User: How does this starting nanobody sit on its target, a TROVE domain-containing protein from Actinomycetota?

Target: MGVGRRLAAGPLTAEVWTALIPTMGYMALLRNLRNFDRAGVSDEVAATVAARLADPEQVARSRQLPMRFLSAYRAAPSLRWAWALERALDASLANVPSLPGRTLVLVDRSGSMFYSEVSGNSDLTRADAAALFGTAIALRAENADLVQFGSTAKPVELRAGESVLPVVRDRFGDLGGTNTVGALRRFYRRHDRVVIVTDEQHSGRTLPGKAVPRDVPVYTWNLAGYEFGHTEGRFTFGGLSDAAFGMVPLLEAGEREVWPF

Nanobody: DVQLQASGGGSVQAGGSLRLSCVASQNNIRFYTMGWYRQVPGSQRERVALIGVDDTYYAGSVEGRFTISRDNAKNSIYLQMNNLKPEDSAVYYCRAYKFDIYWGQGTQVTVSS

In silico complex, binder last:
Amino acid sequence: MGVGRRLAAGPLTAEVWTALIPTMGYMALLRNLRNFDRAGVSDEVAATVAARLADPEQVARSRQLPMRFLSAYRAAPSLRWAWALERALDASLANVPSLPGRTLVLVDRSGSMFYSEVSGNSDLTRADAAALFGTAIALRAENADLVQFGSTAKPVELRAGESVLPVVRDRFGDLGGTNTVGALRRFYRRHDRVVIVTDEQHSGRTLPGKAVPRDVPVYTWNLAGYEFGHTEGRFTFGGLSDAAFGMVPLLEAGEREVWPF
Amino acid sequence: DVQLQASGGGSVQAGGSLRLSCVASQNNIRFYTMGWYRQVPGSQRERVALIGVDDTYYAGSVEGRFTISRDNAKNSIYLQMNNLKPEDSAVYYCRAYKFDIYWGQGTQVTVSS
Repeated sequence: MGVGRRLAAGPLTAEVWTALIPTMGYMALLRNLRNFDRAGVSDEVAATVAARLADPEQVARSRQLPMRFLSAYRAAPSLRWAWALERALDASLANVPSLPGRTLVLVDRSGSMFYSEVSGNSDLTRADAAALFGTAIALRAENADLVQFGSTAKPVELRAGESVLPVVRDRFGDLGGTNTVGALRRFYRRHDRVVIVTDEQHSGRTLPGKAVPRDVPVYTWNLAGYEFGHTEGRFTFGGLSDAAFGMVPLLEAGEREVWPF
Repeated sequence: DVQLQASGGGSVQAGGSLRLSCVASQNNIRFYTMGWYRQVPGSQRERVALIGVDDTYYAGSVEGRFTISRDNAKNSIYLQMNNLKPEDSAVYYCRAYKFDIYWGQGTQVTVSS
């Protein structure tokens, strides 16, 4: 317990990190992968860290969403972390509710979705976040159609039990403008609900009244951080949280309260 | 995996023009969000212009003066920079993005008063 008192100045050595790692919590390990690499932590010790990061029970307890792991994966400089972060990302799907019935998932891939990048070394764009979130919902749902959209719309092929990273990396593009109504007209086919992931300010207000029947709920996650709202089965959530996910099962079970704040 | 070669930098007087070019090794840049960033020593790299499939973005400081364009047949993007100002002086980097991020080496732009 006195290790912290002996670390007066400078970056920690591999020896010091090795002594600390057994006492570090899950998030502390995840946040320090770059420091372990800089200090030269051995491959043997790194394997123990990676095993903990990939442990499905620890991932579930961390309550982290797949985006945390995608961000960490993108930031990680070495292959000795990549496999564990990919497995952790997949294990974090357990934190996403499994929606019953048929779900249509629309993922915005318009130009504005790429504007969220910080200059130089942005870790995650809204486009990546939307692809990850939409893919996670679709892989967890009982039955899903995943569609990317912009000025045009294209289906995204999914296989049962598929790992999230290959889908996000390889099956999404940049589709230009934003034509949500067109995507709905082409791809809505008697689904029990629609999920839209976008940064467009007017998505909840300009959602297509006739492209989706009034009795079919539409849930819109706006990654630009707009306030929650709803009108006649059209729900808008600002940002991504576990609480918003929990509300979909509650709302569909008929346990409606005054707006879920 | 994508190699980017940027060129076209140089020195000009204020009010002048330059055209930057960036050639990608991949023949399918049409699926990438391409762009130009710039960096002044001691500052963070800042976004200048992006070009997607049918959309563009410009930083407010360059809108109306800079034009990004794409030639998919030549696997290239360009930045036409008109009415240059001393504050446009920087190292300009091209970037390709689909999921992974690829950077070109920089090309220096120097605008003297």

Model: Structures and outcomes here are all computed, and none rests on a binding measurement. Numbering is sequential along each chain, not an antibody scheme.

The binder's framework Arg47 and CDR2 Leu50 and Tyr57 gather around target Tyr115, while its Val53 and Asp54 rest on target loop residues Asp174 and Gly176. In CDR3, Tyr97 hydrogen-bonds to target Thr125 and Asp128, and Phe99 lies among target helix residues, including Leu70, Val168 and Arg169.

User: What does p.Val53Lys + p.Thr56Phe do in CDR2?

Model: This mutant is a better predicted binder and becomes the running best. Lys53 keeps valine's contact with target Asp174 and adds a backbone hydrogen bond to it. Position 56 only grazes target Tyr115 before and after. A positive charge may suit the nearby aspartate, but neither replacement can be credited alone.

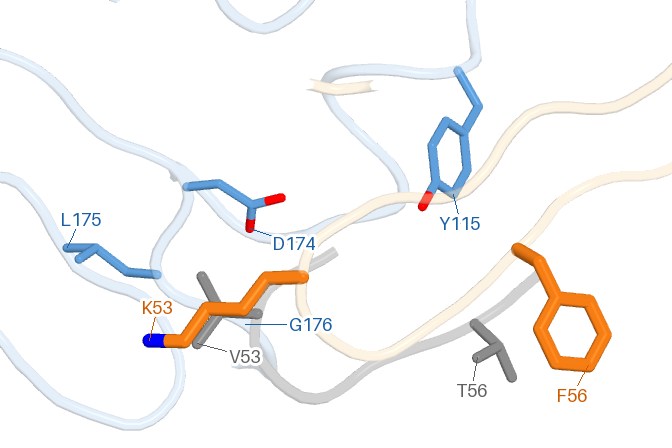
The p.Val53Lys + p.Thr56Phe mutant by target Tyr115 and Asp174, with old side chains gray, new ones orange and target residues blue. In every panel, a dashed line is a polar contact in that particular model; a bond that most other predictions lack is treated as absent in the text.

User: And p.Lys53Asn?

Model: Predicted binding is weaker, so Lys53 stays. The mutant has no reliable placement, leaving its contacts unknown. Shorter, neutral asparagine may complement target Asp174 less well.

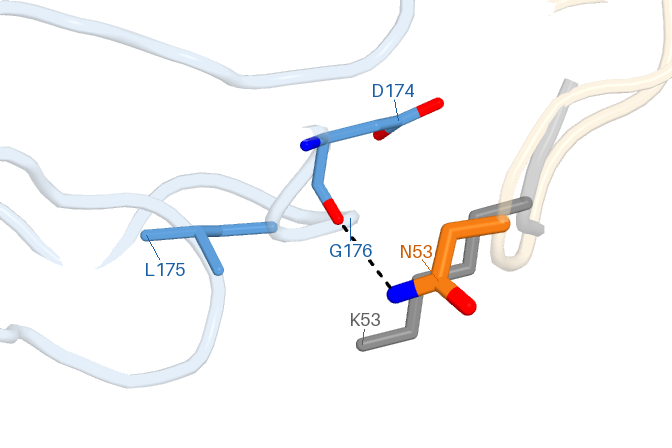
Replacement p.Lys53Asn near target Asp174, Leu175 and Gly176.

User: How does p.Gly52Leu + p.Ile101Val fare?

Model: It underperforms badly in silico. In the running best, Gly52 hydrogen-bonds through its backbone to target Tyr115, and CDR3 Ile101 touches target Arg74 and Asp123. The mutant cannot be confidently positioned. Leucine may crowd the interface, or valine may give up useful contact.

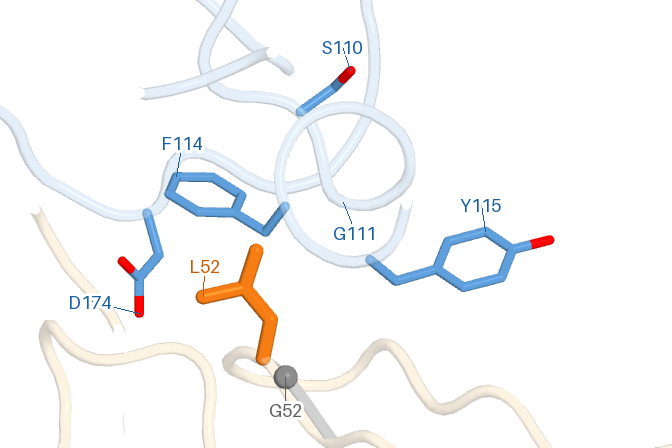
Replacement p.Gly52Leu near target Phe114, Tyr115 and Asp174.

User: What about p.Asp55Trp?

Model: The mutant is expected to be a much stronger binder and is the new running best. Asp55 touches target Gly111 and Tyr115, with a backbone hydrogen bond to the latter. Trp55 gives up that bond but spans target Gly111, Phe114, Tyr115 and Asp174, hydrogen-bonding to Asp174. Its broad ring and NH donor plausibly suit an aromatic patch with an acidic edge. Binder Lys98 also gains a hydrogen bond to the backbone of target Arg169.

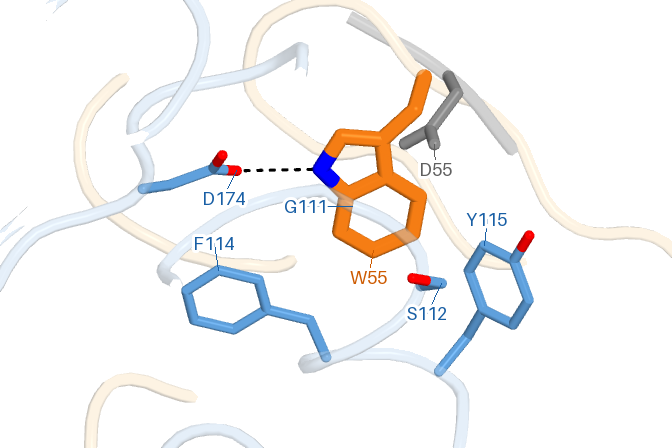
Replacement p.Asp55Trp among target Gly111, Phe114, Tyr115 and Asp174.

User: With Trp55 in place, what comes of p.Gly52Tyr + p.Asp54Gln?

Model: By the model, this mutant is far less likely to bind. In the running best, Gly52 skims target Asp174 and Asp54 rests on target Gly176. The mutant's pose is uncertain. Tyrosine may be too bulky here, though glutamine could also be responsible.

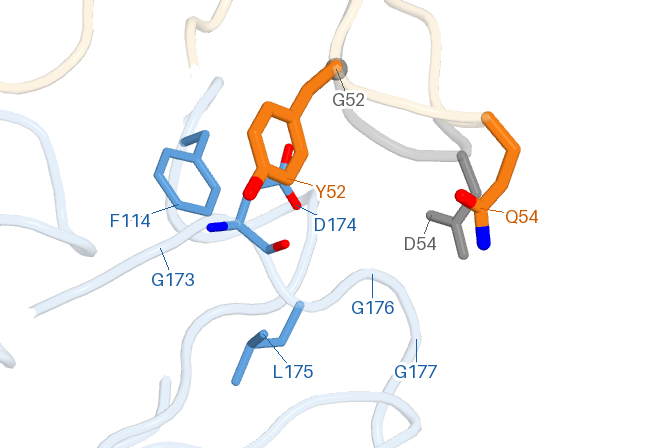
The p.Gly52Tyr + p.Asp54Gln mutant, laid onto the earlier pose, near target Phe114, Asp174 and Gly176.

User: And p.Lys53Pro?

Model: It is a poorer predicted binder. Proline still touches target Asp174 but loses lysine's backbone hydrogen bond to it and the contact with target Leu175. Like asparagine, it lacks lysine's reach and charge, which may explain both results.

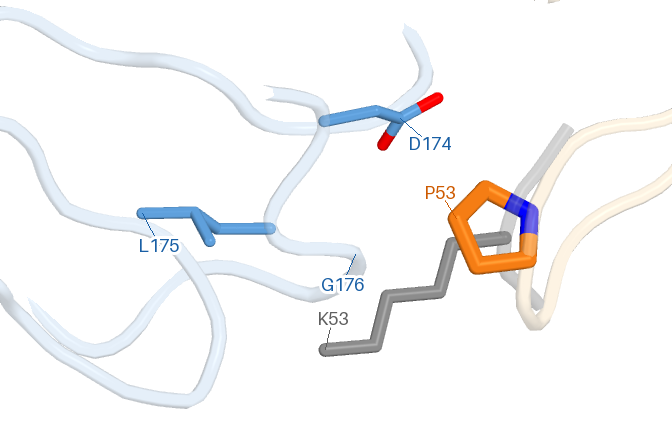
Replacement p.Lys53Pro beside target Asp174 and Leu175.

User: What does p.Lys98Arg do in CDR3?

Model: Predicted binding is essentially unchanged, and Lys98 stays. Arginine trades the hydrogen bond to target Arg169's backbone for glancing contacts with target Asp128, Arg169, Asp170 and Phe172. That bond therefore seems dispensable.

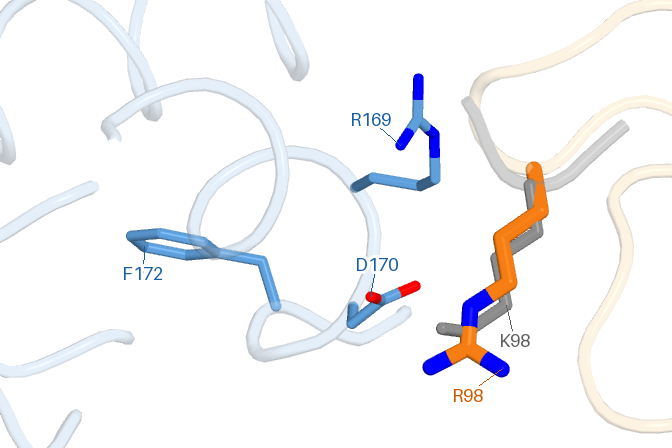
Replacement p.Lys98Arg near target Arg169, Asp170 and Phe172.

User: How about p.Gly52Leu + p.Asp100Glu?

Model: Predicted binding is far weaker. No dependable pose emerges to show whether glutamate keeps Asp100's salt bridge with target Arg169. Every mutant that enlarges Gly52 fares badly, suggesting limited room near target Asp174, although each carries a second replacement.

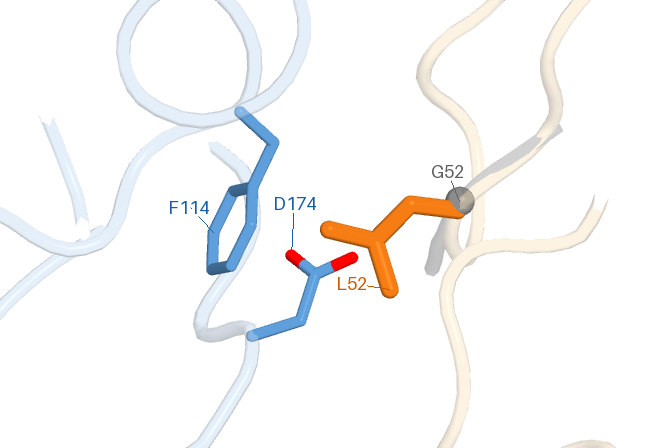
Replacement p.Gly52Leu, laid onto the earlier pose, near target Phe114 and Asp174.

User: What happens with p.Lys53Val + p.Trp55Asp?

Model: Restoring these starting residues gives a much poorer predicted binder. Val53 keeps the backbone hydrogen bond to target Asp174, so that bond does not require lysine. Asp55 exchanges tryptophan's broad contact for a backbone hydrogen bond to target Tyr115, and binder Arg47 loses a salt bridge with target Glu117. New backbone hydrogen bonds involving binder Gly52 and Asp54 apparently cannot compensate.

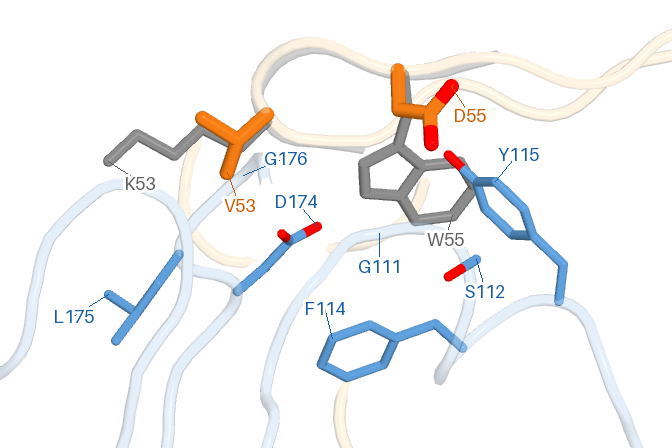
The p.Lys53Val + p.Trp55Asp mutant by target Phe114, Tyr115, Asp174 and Gly176.

User: And p.Asp54Thr + p.Asp100Phe?

Model: In silico, it underperforms the running best by a wide margin. Thr54 loosens the contact with target Gly176, while Phe100 abandons the salt bridge with target Arg169 to lie against target Tyr73 and Arg74. Binder Phe99 loses contact with target Asp128, and Lys98 loses its hydrogen bond. Removing either aspartate could be the cause.

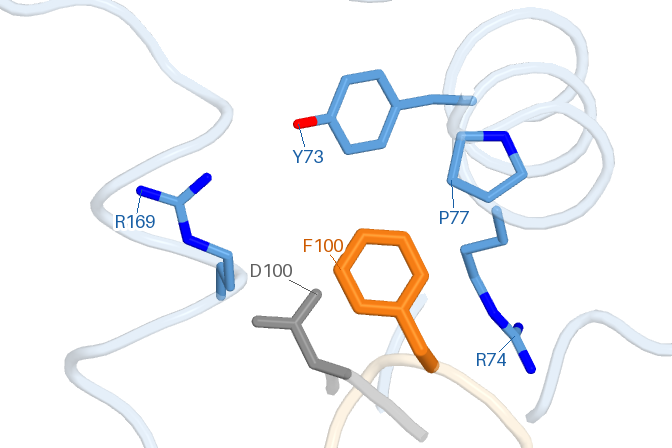
Replacement p.Asp100Phe near target Tyr73, Arg74 and Arg169.

User: What is the effect of p.Leu50Trp + p.Phe99Tyr?

Model: A far weaker binder is expected, with no trustworthy pose. Tryptophan may overfill Leu50's place against target Tyr115. Alternatively, tyrosine's hydroxyl may fit poorly where Phe99 meets nonpolar target Leu70, Leu165 and Val168.

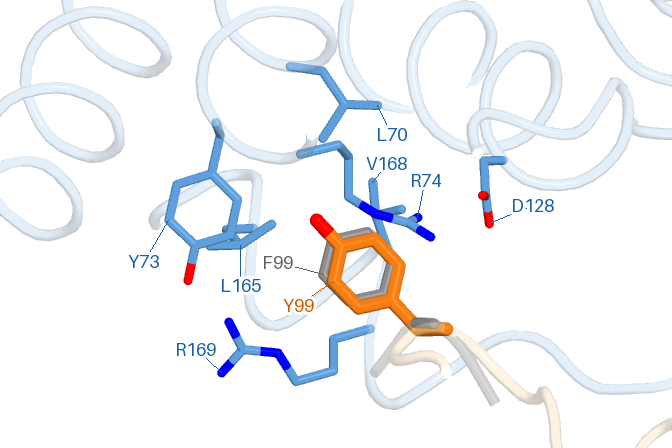
Replacement p.Phe99Tyr among target Leu70, Arg74, Leu165, Val168 and Arg169.

User: In CDR1, what about p.Thr33Asn?

Model: This mutant is less likely to bind, by the model. Asparagine sits more closely against target Phe114 than threonine does, while binder Lys98 loses its hydrogen bond. These contacts do not clearly explain the decline.

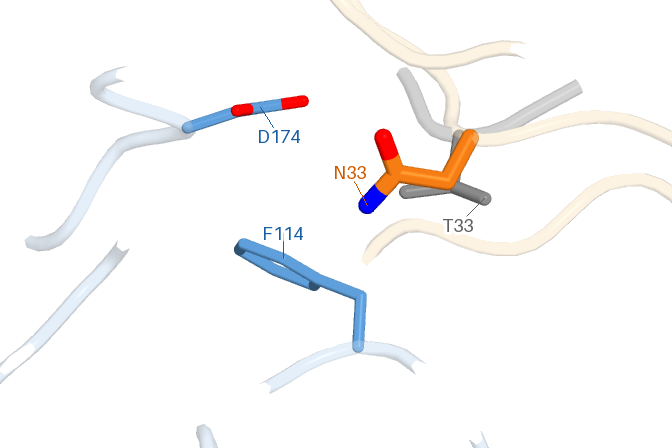
Replacement p.Thr33Asn near target Phe114 and Asp174.

User: How does p.Trp55Phe compare?

Model: It underperforms in silico. Phenylalanine still covers target Gly111, Phe114 and Tyr115, but has no side-chain donor and loses both contact and hydrogen bond with target Asp174. Binder Tyr97 gains contact with target Phe114, and Lys98's bond disappears. An aromatic ring alone seems unable to match tryptophan.

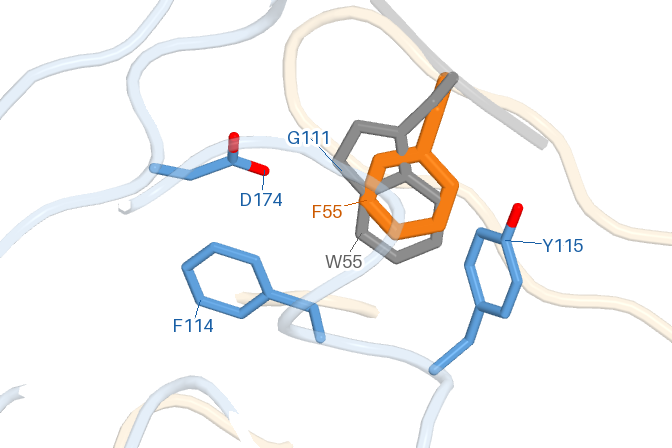
Replacement p.Trp55Phe by target Gly111, Phe114, Tyr115 and Asp174.

User: And p.Trp55Gly?

Model: The result is a poorer predicted binder. The ring's contacts and Lys98's bond vanish, while binder Gly55 and Gly52 make backbone hydrogen bonds to target Tyr115. The penalty is smaller than the gap between aspartate and tryptophan, perhaps because glycine brings no negative charge near target Asp174.

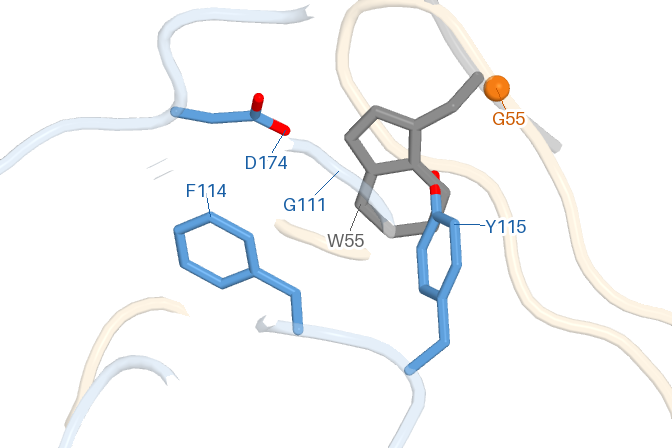
Replacement p.Trp55Gly by target Gly111, Phe114, Tyr115 and Asp174.

User: What about p.Trp55Asp + p.Tyr97Asp?

Model: The model makes binding much less likely and leaves the pose unresolved. Besides removing tryptophan, the mutant replaces the tyrosine that hydrogen-bonds to target Thr125 and Asp128. Both new aspartates could face repulsion from acidic target residues, but position 97's share cannot be separated.

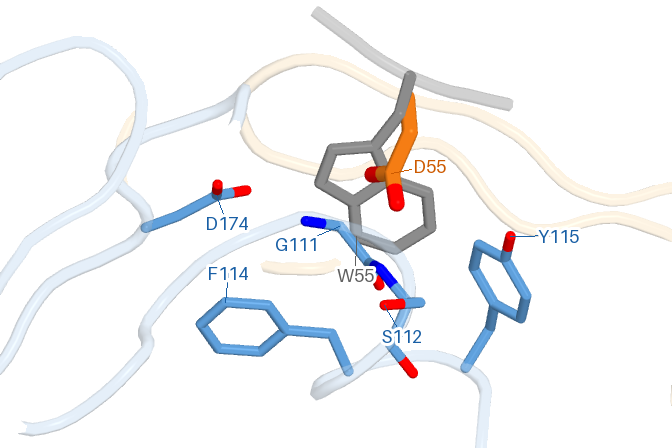
Replacement p.Trp55Asp, laid onto the earlier pose, near target Phe114, Tyr115 and Asp174.

User: And p.Leu50Ile?

Model: It outperforms the running best in silico and takes its place. Isoleucine lies against target Tyr115 as leucine does. Binder Tyr97 gains contact with target Phe114, and Phe99 with target Arg74, so the different branching may let the nanobody settle more snugly. The gain comes despite losing both Lys98's hydrogen bond and Asp100's salt bridge to target Arg169.

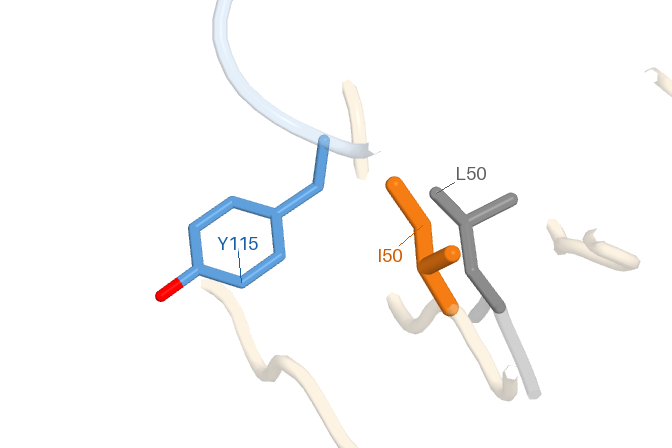
Replacement p.Leu50Ile beside target Tyr115.

User: Which design is best overall?

Model: The one carrying p.Leu50Ile + p.Val53Lys + p.Asp55Trp + p.Thr56Phe. It is a far better predicted binder than the start, with a confidently modelled interface.

Final sequence: DVQLQASGGGSVQAGGSLRLSCVASQNNIRFYTMGWYRQVPGSQRERVAIIGKDWFYYAGSVEGRFTISRDNAKNSIYLQMNNLKPEDSAVYYCRAYKFDIYWGQGTQVTVSS

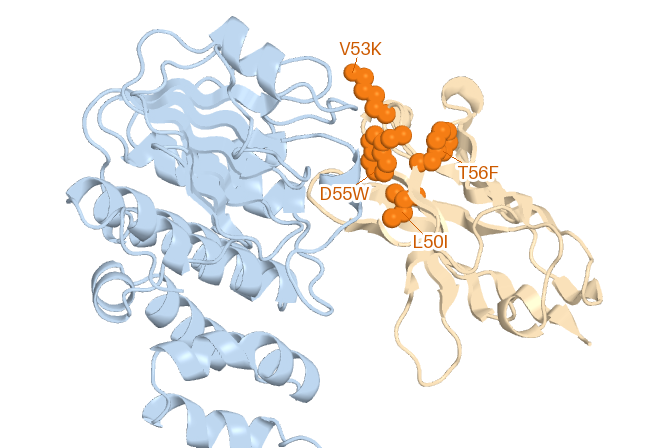
The final complex, with the target pale blue, the binder pale orange and side chains that differ from the start as orange spheres.

User: What does this target want from a binder?

Model: The predictions most clearly favor tryptophan at binder position 55, covering target Gly111, Phe114 and Tyr115 while hydrogen-bonding to Asp174. They also favor long, positive lysine at 53 beside that aspartate, and aliphatic isoleucine at 50 against target Tyr115. Binder Arg47 and Tyr57 flank the same tyrosine, with Arg47 also pairing with target Glu117. Phe56's own contribution is unknown.

In CDR3, the best design retains Tyr97, hydrogen-bonded to target Thr125 and Asp128, and Phe99, set against target Leu70, Tyr73 and Val168. Neither is replaced alone, so their importance is inferred largely from contacts. The polar links from binder positions 98 and 100 to target Arg169 appear optional.

The predictions disfavor aspartate, phenylalanine or glycine at binder position 55, asparagine or proline at 53, and asparagine at 33. On the less direct evidence of paired replacements, they also argue against enlarging Gly52.